User: The target is a glyoxalase/bleomycin resistance/extradiol dioxygenase family protein from Alphaproteobacteria.

Target sequence: MRWEREMLDHVSIGITDREKSKNFYDAVLSTIGFKMVADYGETIAYGPSREDPFLWLIEHKDIGHARGFHCAFRAPDRNSIHAFHAAALTSGGKDNGGPGKRDYEENYYAAFVLDPDGNRIEAVCFNPE

Starting minibinder: RFVRVSARYGNVRLVFRLPDDESAPEKAEAAQRAMREMAERGDFDVRARRPGERPSGFMARFREILER

Folding the sequences together gives this model.
């Protein structure tokens, strides 16, 4: 079912250093099947395919604050979530919750990291194992 | 037919696809209110679309607000 496709089209997040963010997101999102699909200089986008740019990163000198926000990406399996977390720690990000089960709902398995600007990013799957 | 509308909070902008009918302006304003309300509660997550993707808690509450 693709009901969220009928509502949420894409997300834009502010960043302060496109090269630093590109290094981070290239490394981190590739572990879960996402890649850069558009590059307009100060604006770059990531998605599962060129026809589906979901995360847009827009470079600004000063970015605002979105208290409580995080962007979650559906990962294919638990191993990819471990890779996601490890990649972030070596690509200029920070730990924000290691790979593991969560009590939020059935089979919720996730990892959380901060990108170079402090934006909170999650990888999640609902596989029973 | 669909129309794209956006809602912003801080450095984040969400863009939604809504049916292009007379309710679209009201839903756009509701989206802005829902985004602000949920961000202030500290539970403000969105998920990338993928085949078979399960709705997030945010999207479930957001849809509820739109369908009131």
């Amino acid at each position: 079912m693709r009901w969220e496709r009928e509502m949420l089209d894409h997300v834009s997040i502010g960043i302060t250093d496109r090269e630093k963010s590109k290094n981070f997101y290239d490394a981190v999102l590739s572990t879960i099947g996402f890649k850069m699909v558009a590059d307009y200089g100060e604006t770059i986008a990531y998605g599962p395919s060129r026809e589906d740019p979901f995360l847009w990163l827009i470079e600004h000198k000063d970015i605002g604050h979105a208290r409580g926000f995080h962007c979650a990406f559906r990962a294919p399996d638990r191993n990819s979530i471990h890779a996601f977390h490890a990649a972030a720690l070596t690509s200029g990000g920070k730990d924000n919750g290691g790979p593991g089960k969560r009590d939020y709902e059935e089979n919720y398995y996730a990892a959380f990291v901060l990108d170079p600007d402090g934006n909170r990013i999650e990888a999640v799957c609902f596989n029973p194992e | 037919r669909f129309v794209r509308v956006s809602a912003r909070y801080g450095n984040v902008r969400l863009v939604f696809r809504l049916p292009d009918d007379e309710s679209a302006p009201e839903k756009a304003e509701a989206a802005q209110r829902a985004m602000r309300e949920m961000a202030e509660r500290g539970d403000f997550d969105v998920r990338a679309r993928r085949p078979g993707e399960r709705p997030s808690g945010f999207m479930a509450r957001f849809r509820e607000i739109l369908e009131r």

All structures and binding effects here are computed estimates, untested by experiment.

If the binder adopts R4K, V12P and A48S, are they worth keeping?

Expert: No, predicted binding declines, and the model cannot place the binder reliably. In the parent, R4 forms a salt bridge with target D9, V12 rests against target A66 and F69, and A48 makes a backbone hydrogen bond with target A72. Proline lacks an amide hydrogen and may disrupt the second strand, though this design cannot single it out.

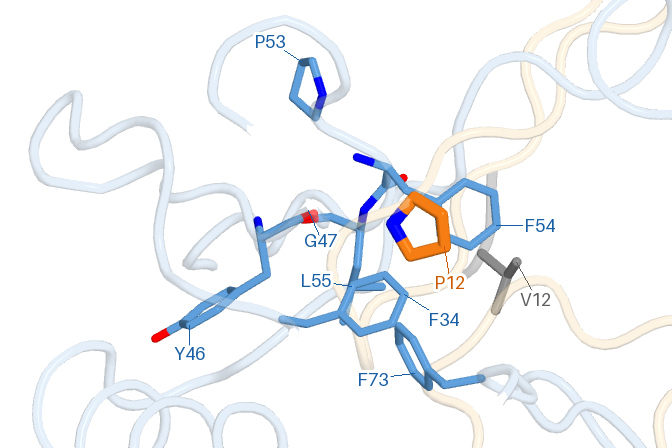
V12P laid onto the parent's pose, with the old side chain gray, the new one orange, and target residues including F34, F54 and F73 blue. Throughout, dashed lines are the polar contacts of just the one model drawn; the text counts only contacts that most of the models share.

User: How would binding shift with V15L and R54N?

Expert: It is not expected to shift, so the parent stays. L15 keeps valine's backbone hydrogen bonds with target D9 and H10. In the loop, N54 gives up a salt bridge with target E105 and contact with target F126, which suggests both are dispensable.

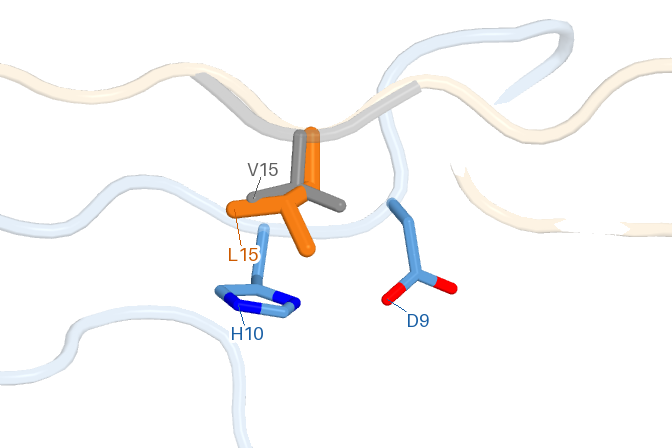
V15L beside target D9 and H10.

User: What is the expected outcome of R4M, R47A and E53Q?

Expert: Predicted binding is about the same, and the parent stands. M4 still touches target D9 but cannot form the salt bridge, A47 nearly loses target A72, and Q53 reaches target E105. The bridge from position 4 seems inessential, unless another change compensates.

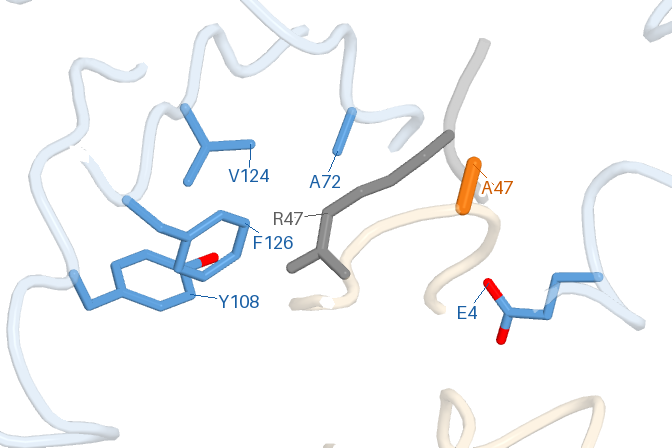
R47A near target A72, V124 and F126.

User: What verdict would you give D45A with R50L?

Expert: Favourable; predicted binding goes up, and this becomes the parent. On the third strand, A45 lies against target H70 as aspartate did. In the following loop, L50 stays against target R74 but loses arginine's hydrogen bond to that backbone and its contact with target F34. Removing a positive charge beside target R74 may help, though either mutation could be responsible.

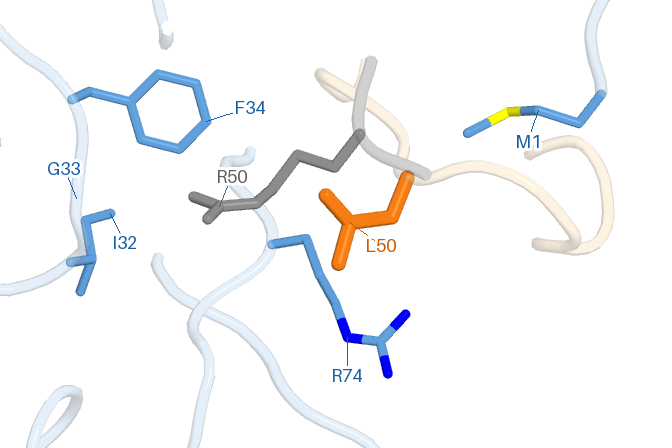
R50L near target F34 and R74.

User: Are E53Y and E67H worth adopting?

Expert: No, modelled binding declines, so both are dropped. E53 in this parent forms a salt bridge with target R74, whereas tyrosine finds no stable partner. H67, on the second helix, only grazes target W3. The lost charge pair is a plausible cause.

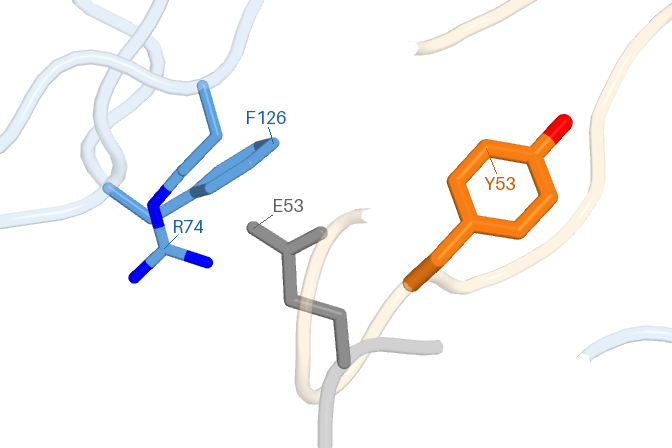
E53Y near target R74 and F126.

User: How would binding respond to V15E, F16I and R47M?

Expert: It is predicted to hold level, leaving the parent in place. E15 preserves the backbone bonds with target D9 and H10, so strand pairing here seems tolerant of different side chains. I16 keeps target M7 but loses L8. M47 stays on target A72 and trades target F126 for R74 and V124.

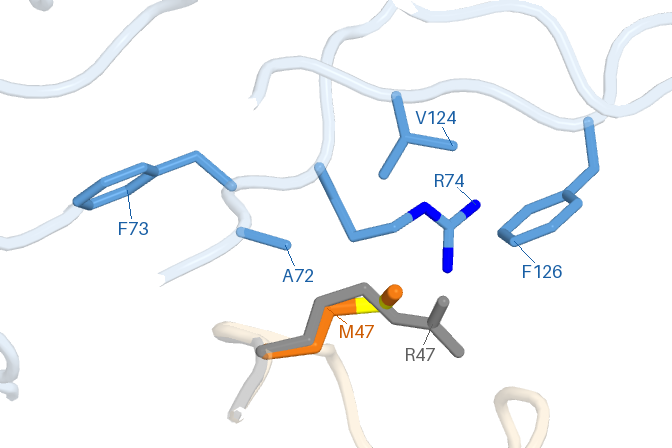
R47M among target A72, R74, V124 and F126.

User: What do you expect from L18M, E53D and M59A?

Expert: Computed binding barely changes, so none is kept. M18 skims target M7 as leucine did, and the shorter D53 still pairs with target R74. A59 loses methionine's contact with target M7, apparently at little cost.

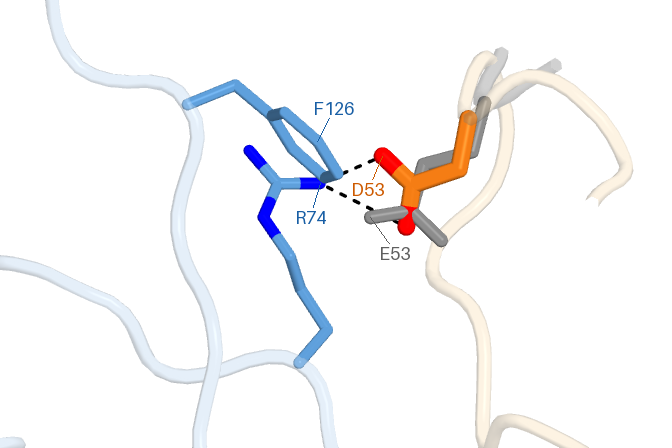
E53D beside target R74 and F126.

User: What is your verdict on F44L, A48P and R49V?

Expert: Strongly favourable; predicted binding rises greatly, making this the parent. L44 keeps the backbone bonds with target G68 and H70 and the contact with F69, but no longer presses against G68. P48 stays against target F54 while losing the backbone bond to A72, and V49 touches target E4 as arginine did. These contacts do not explain the gain. Leucine may fit better, or proline may stiffen the loop.

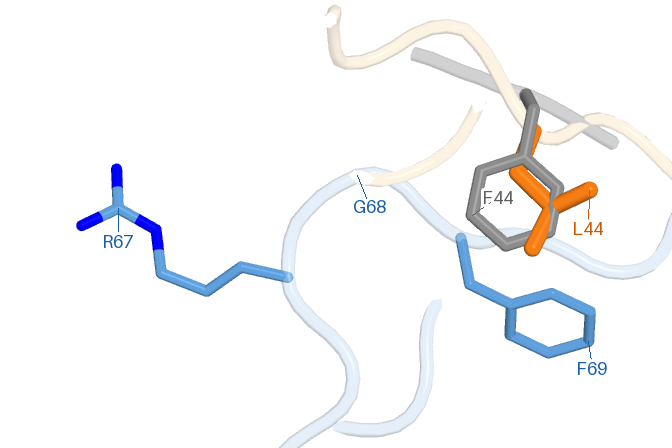
F44L beside target R67, G68 and F69.

User: Would V46H, R47M and E53Y be worth keeping?

Expert: No, predicted binding falls sharply and the binder shifts position, so the parent stays. H46 loses valine's backbone bonds with target H70 and A72 and its contact with F69, touching H70 and Y104 instead. M47 moves onto target F69, Y53 loses the bridge to target R74, and binder L44 loses its backbone pairing. Since R47M was tolerated earlier, I suspect that the larger, polar histidine unseats the third strand.

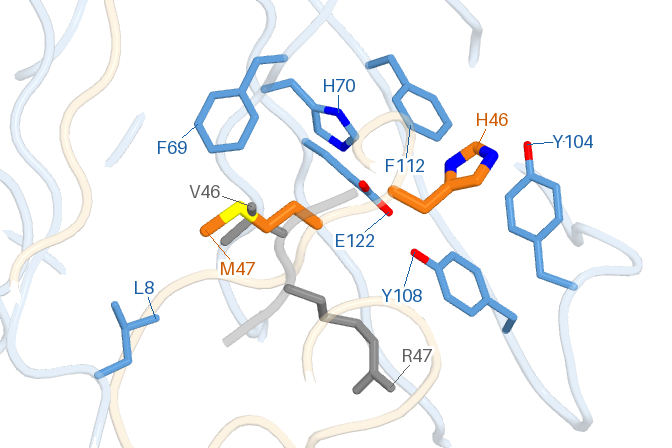
V46H and R47M near target F69, H70 and Y104, with the old binder laid onto the new pose.

User: How would binding change with R47E, E53D and R63L?

Expert: It is expected to weaken greatly, so they are set aside. E47 still touches target A72, D53 retains the bridge to target R74, and L63 gains target W3. Elsewhere, binder V15, L50 and F62 lose contacts with target D9, R74 and M7, respectively. E53D was tolerated before, which points toward the other two, but the contacts give no clear cause.

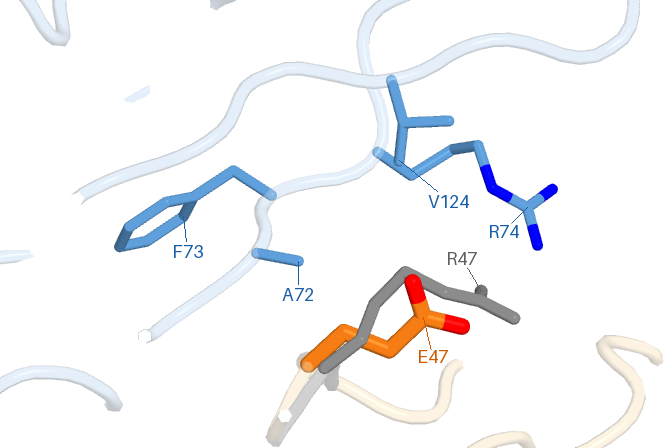
R47E near target A72, R74 and V124.

User: What outcome is expected for R4E, Y9F and N11R?

Expert: Predicted binding is much diminished, and the parent stands. On the first strand, E4 replaces the salt bridge to target D9 with a like charge, and F9 moves from target A66 to H65. R11 keeps asparagine's hydrogen bonds with target G14, G64 and N119 and adds others with H65 and D117. Repulsion from target D9 may outweigh those additions, though the mutations are not separated.

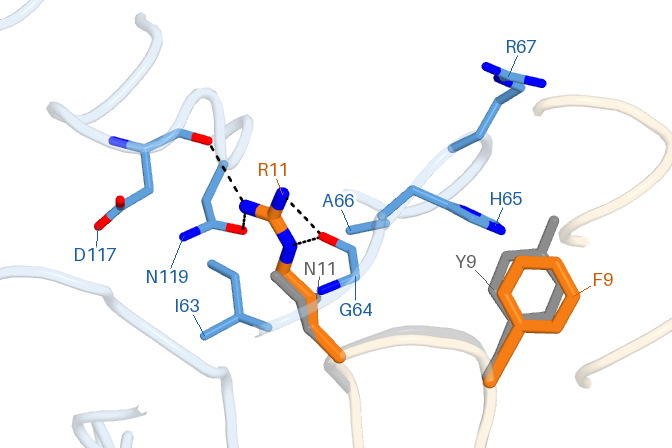
N11R and Y9F near target G64, H65, A66, D117 and N119.

User: How do you judge R13Y, A39D and L50M?

Expert: Unfavourable; modelled binding goes down, and none carries forward. Y13 keeps the backbone bond with target S12 and adds side-chain contact. On the first helix, D39 forms hydrogen bonds to the target backbone at R67, G68 and F69, where alanine made only glancing contact. M50 largely loses target R74. That loss, or the cost of stripping water from aspartate, could offset the new bonds.

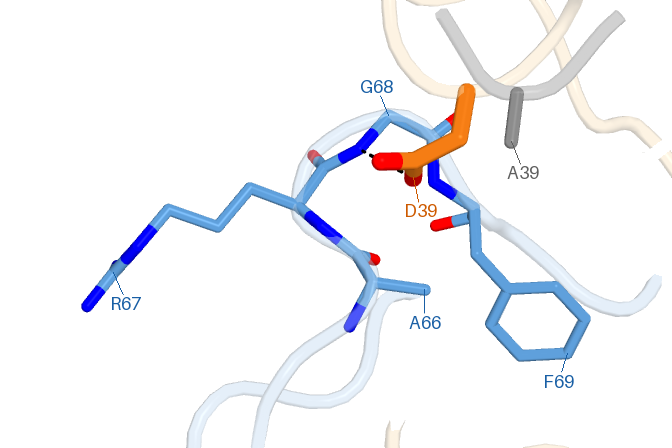
A39D beside target A66, R67, G68 and F69.

User: If the binder takes N11G, P51K and S56T, should it keep them?

Expert: Yes, predicted binding improves, and this becomes the parent. G11 gives up asparagine's bonds with target G14, G64 and N119 for a backbone bond with H65. K51 and T56, at previously unengaged positions, brush target W3 and E4, and target E105, respectively. Binder V49 and L50 also gain target M7 and W3. Glycine may ease the turn between strands, but the credit cannot be divided.

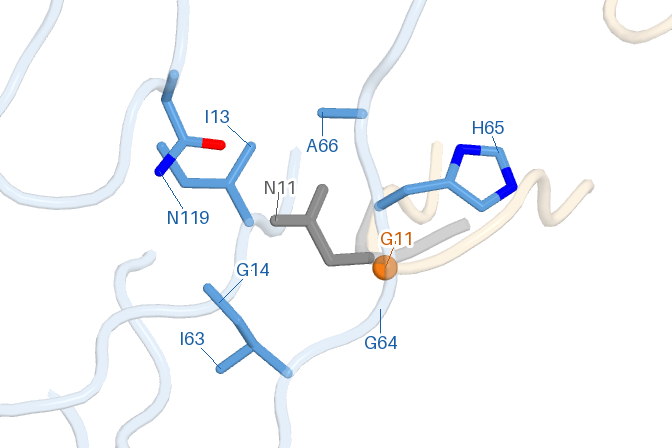
N11G near target G14, G64, H65 and N119.

User: Which way would binding move with L44F, V46I and M59F?

Expert: It is predicted to weaken sharply, so the parent stays. F44 and I46 retain their backbone pairing and contact with target F69. F59 keeps target L8 but loses M7, and binder V49 also loses that methionine. All three side chains grow, so crowding is possible, although the surviving contacts do little to explain the drop.

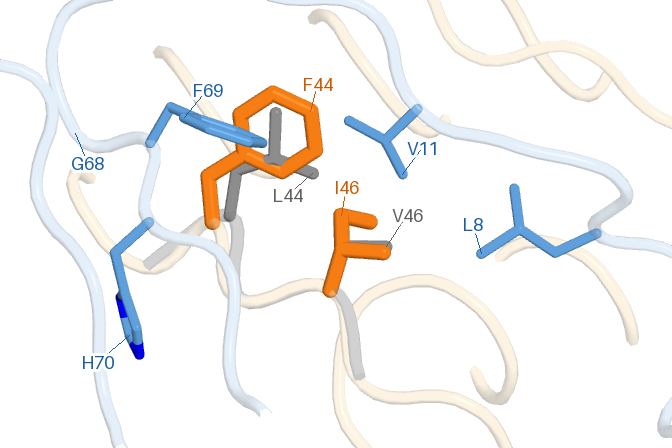
V46I and L44F near target L8, F69 and H70.

User: What is the likely result of R4P, G10A and R13E?

Expert: Predicted binding is far weaker, so they are dropped. P4 loses target D9 altogether, and binder R17 loses its backbone bond with target M7. In the turn, A10 presses against target A66, where glycine only skimmed G64 and H65. E13 retains the backbone bond with target S12.

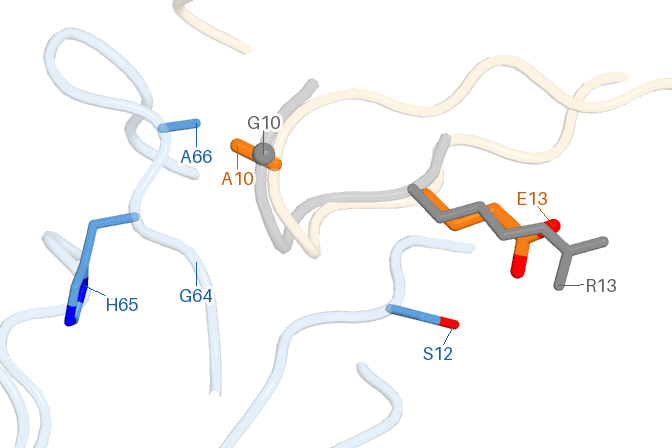
R13E and G10A near target S12, G64, H65 and A66.

User: What verdict goes to G10A and R13E alone?

Expert: Unfavourable; predicted binding goes down, and the parent stands. A10 meets target H65 and A66, E13 still pairs with target S12, and binder V49 loses target M7. The decline is milder than with R4P included, so that proline appears to do its own damage, perhaps by distorting the first strand as well as abandoning target D9.

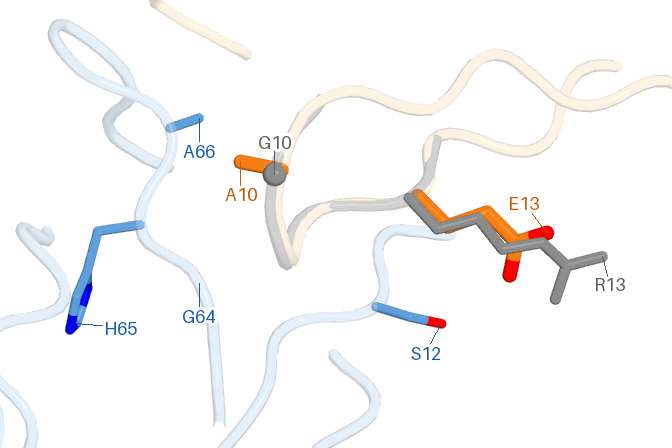
R13E and G10A beside target S12, H65 and A66.

User: Are G10A and R13E worth keeping together with M38A?

Expert: No, predicted binding again falls below the parent's, so they are not kept. A10 and E13 make the same contacts as before, while A38, on the first helix, loses a faint touch on target G68. Trimming this methionine makes no evident difference to the outcome.

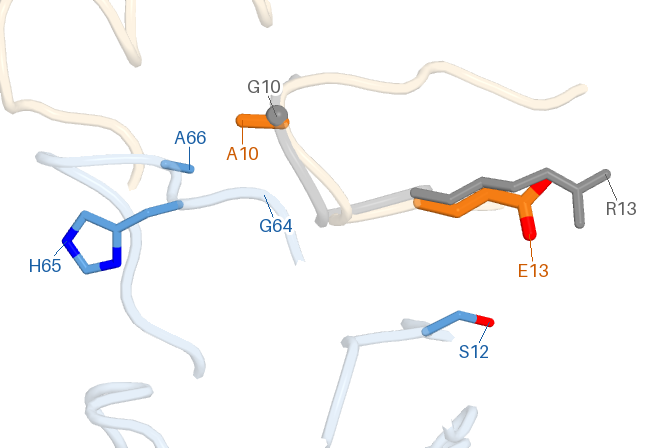
R13E and G10A with target S12, G64, H65 and A66.

User: How would binding shift with L44F, L50R and K51R?

Expert: It is expected to weaken greatly, leaving the parent in place. F44 presses against target G68 and loses its backbone bond there. R50 loses leucine's contacts with target M1 and W3 and scarcely reaches R74, while R51 settles against target W3. Positions 44 and 50 both revert to their starting residues, which supports leucine at each without isolating either.

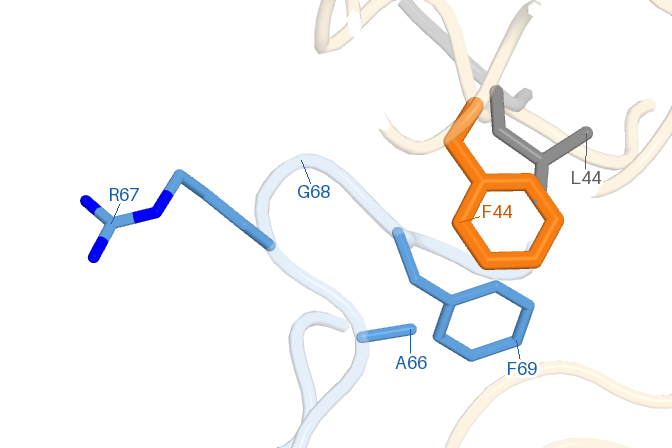
L44F beside target R67, G68 and F69.

User: What do you expect of G10A with A31L?

Expert: Modelled binding is diminished, so the parent stays. A10 touches target G64 and A66 more firmly than glycine, while position 31 makes no steady target contact before or after. Binder V49 and R63 lose target M7. Every design containing G10A fares worse, suggesting the turn needs glycine's backbone freedom.

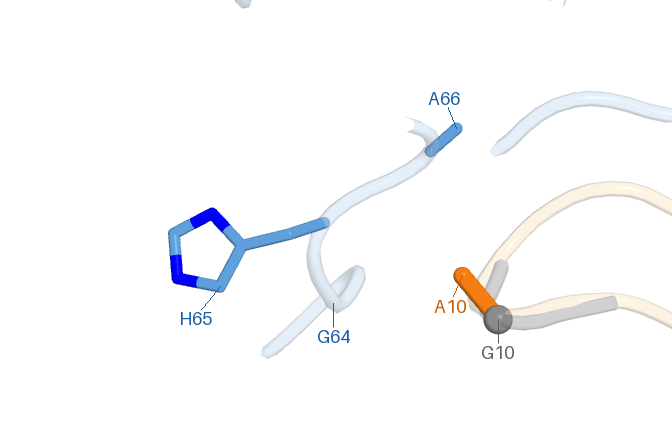
G10A near target G64, H65 and A66.

User: Which design is best overall, and what does this target want?

Expert: The best carries N11G, F44L, D45A, A48P, R49V, R50L, P51K and S56T. Its predicted binding is far better than the start's, and its interface is modelled with confidence.

Its sequence is: RFVRVSARYGGVRLVFRLPDDESAPEKAEAAQRAMREMAERGDLAVRPVLKGERPTGFMARFREILER

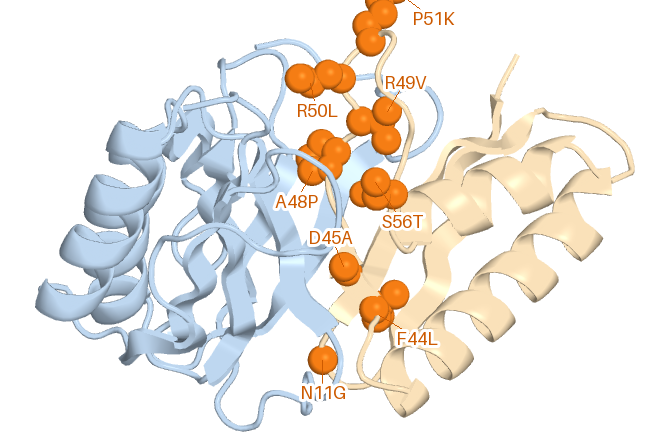
The whole final complex, with the target pale blue, the binder pale orange, and side chains that differ from the start as orange spheres.

The predictions favor backbone pairing along two stretches of the target. Binder R13, V15 and R17 pair with target M7 through S12, and position 15 accepts varied side chains. Binder L44 and V46 pair with target G68, H70 and A72, and join binder V12 in placing modest hydrophobic side chains against target F69.

Around that core, they favor glycines at binder positions 10 and 11 beside target H65, and a nonpolar P48, V49 and L50 loop against target M1, W3, M7 and F54. The binder's second helix also covers target M7. Arginine at binder position 4 complements target D9, and an acid at 53 complements target R74, although an early design with neutral residues at both held level.

They disfavor proline in the binder's first two strands, an acid at binder position 4 facing target D9, bulkier residues at binder positions 44 and 46, and tyrosine at 53. Most of these preferences are inferred from combined mutations, and added contacts alone do not reliably improve predicted binding.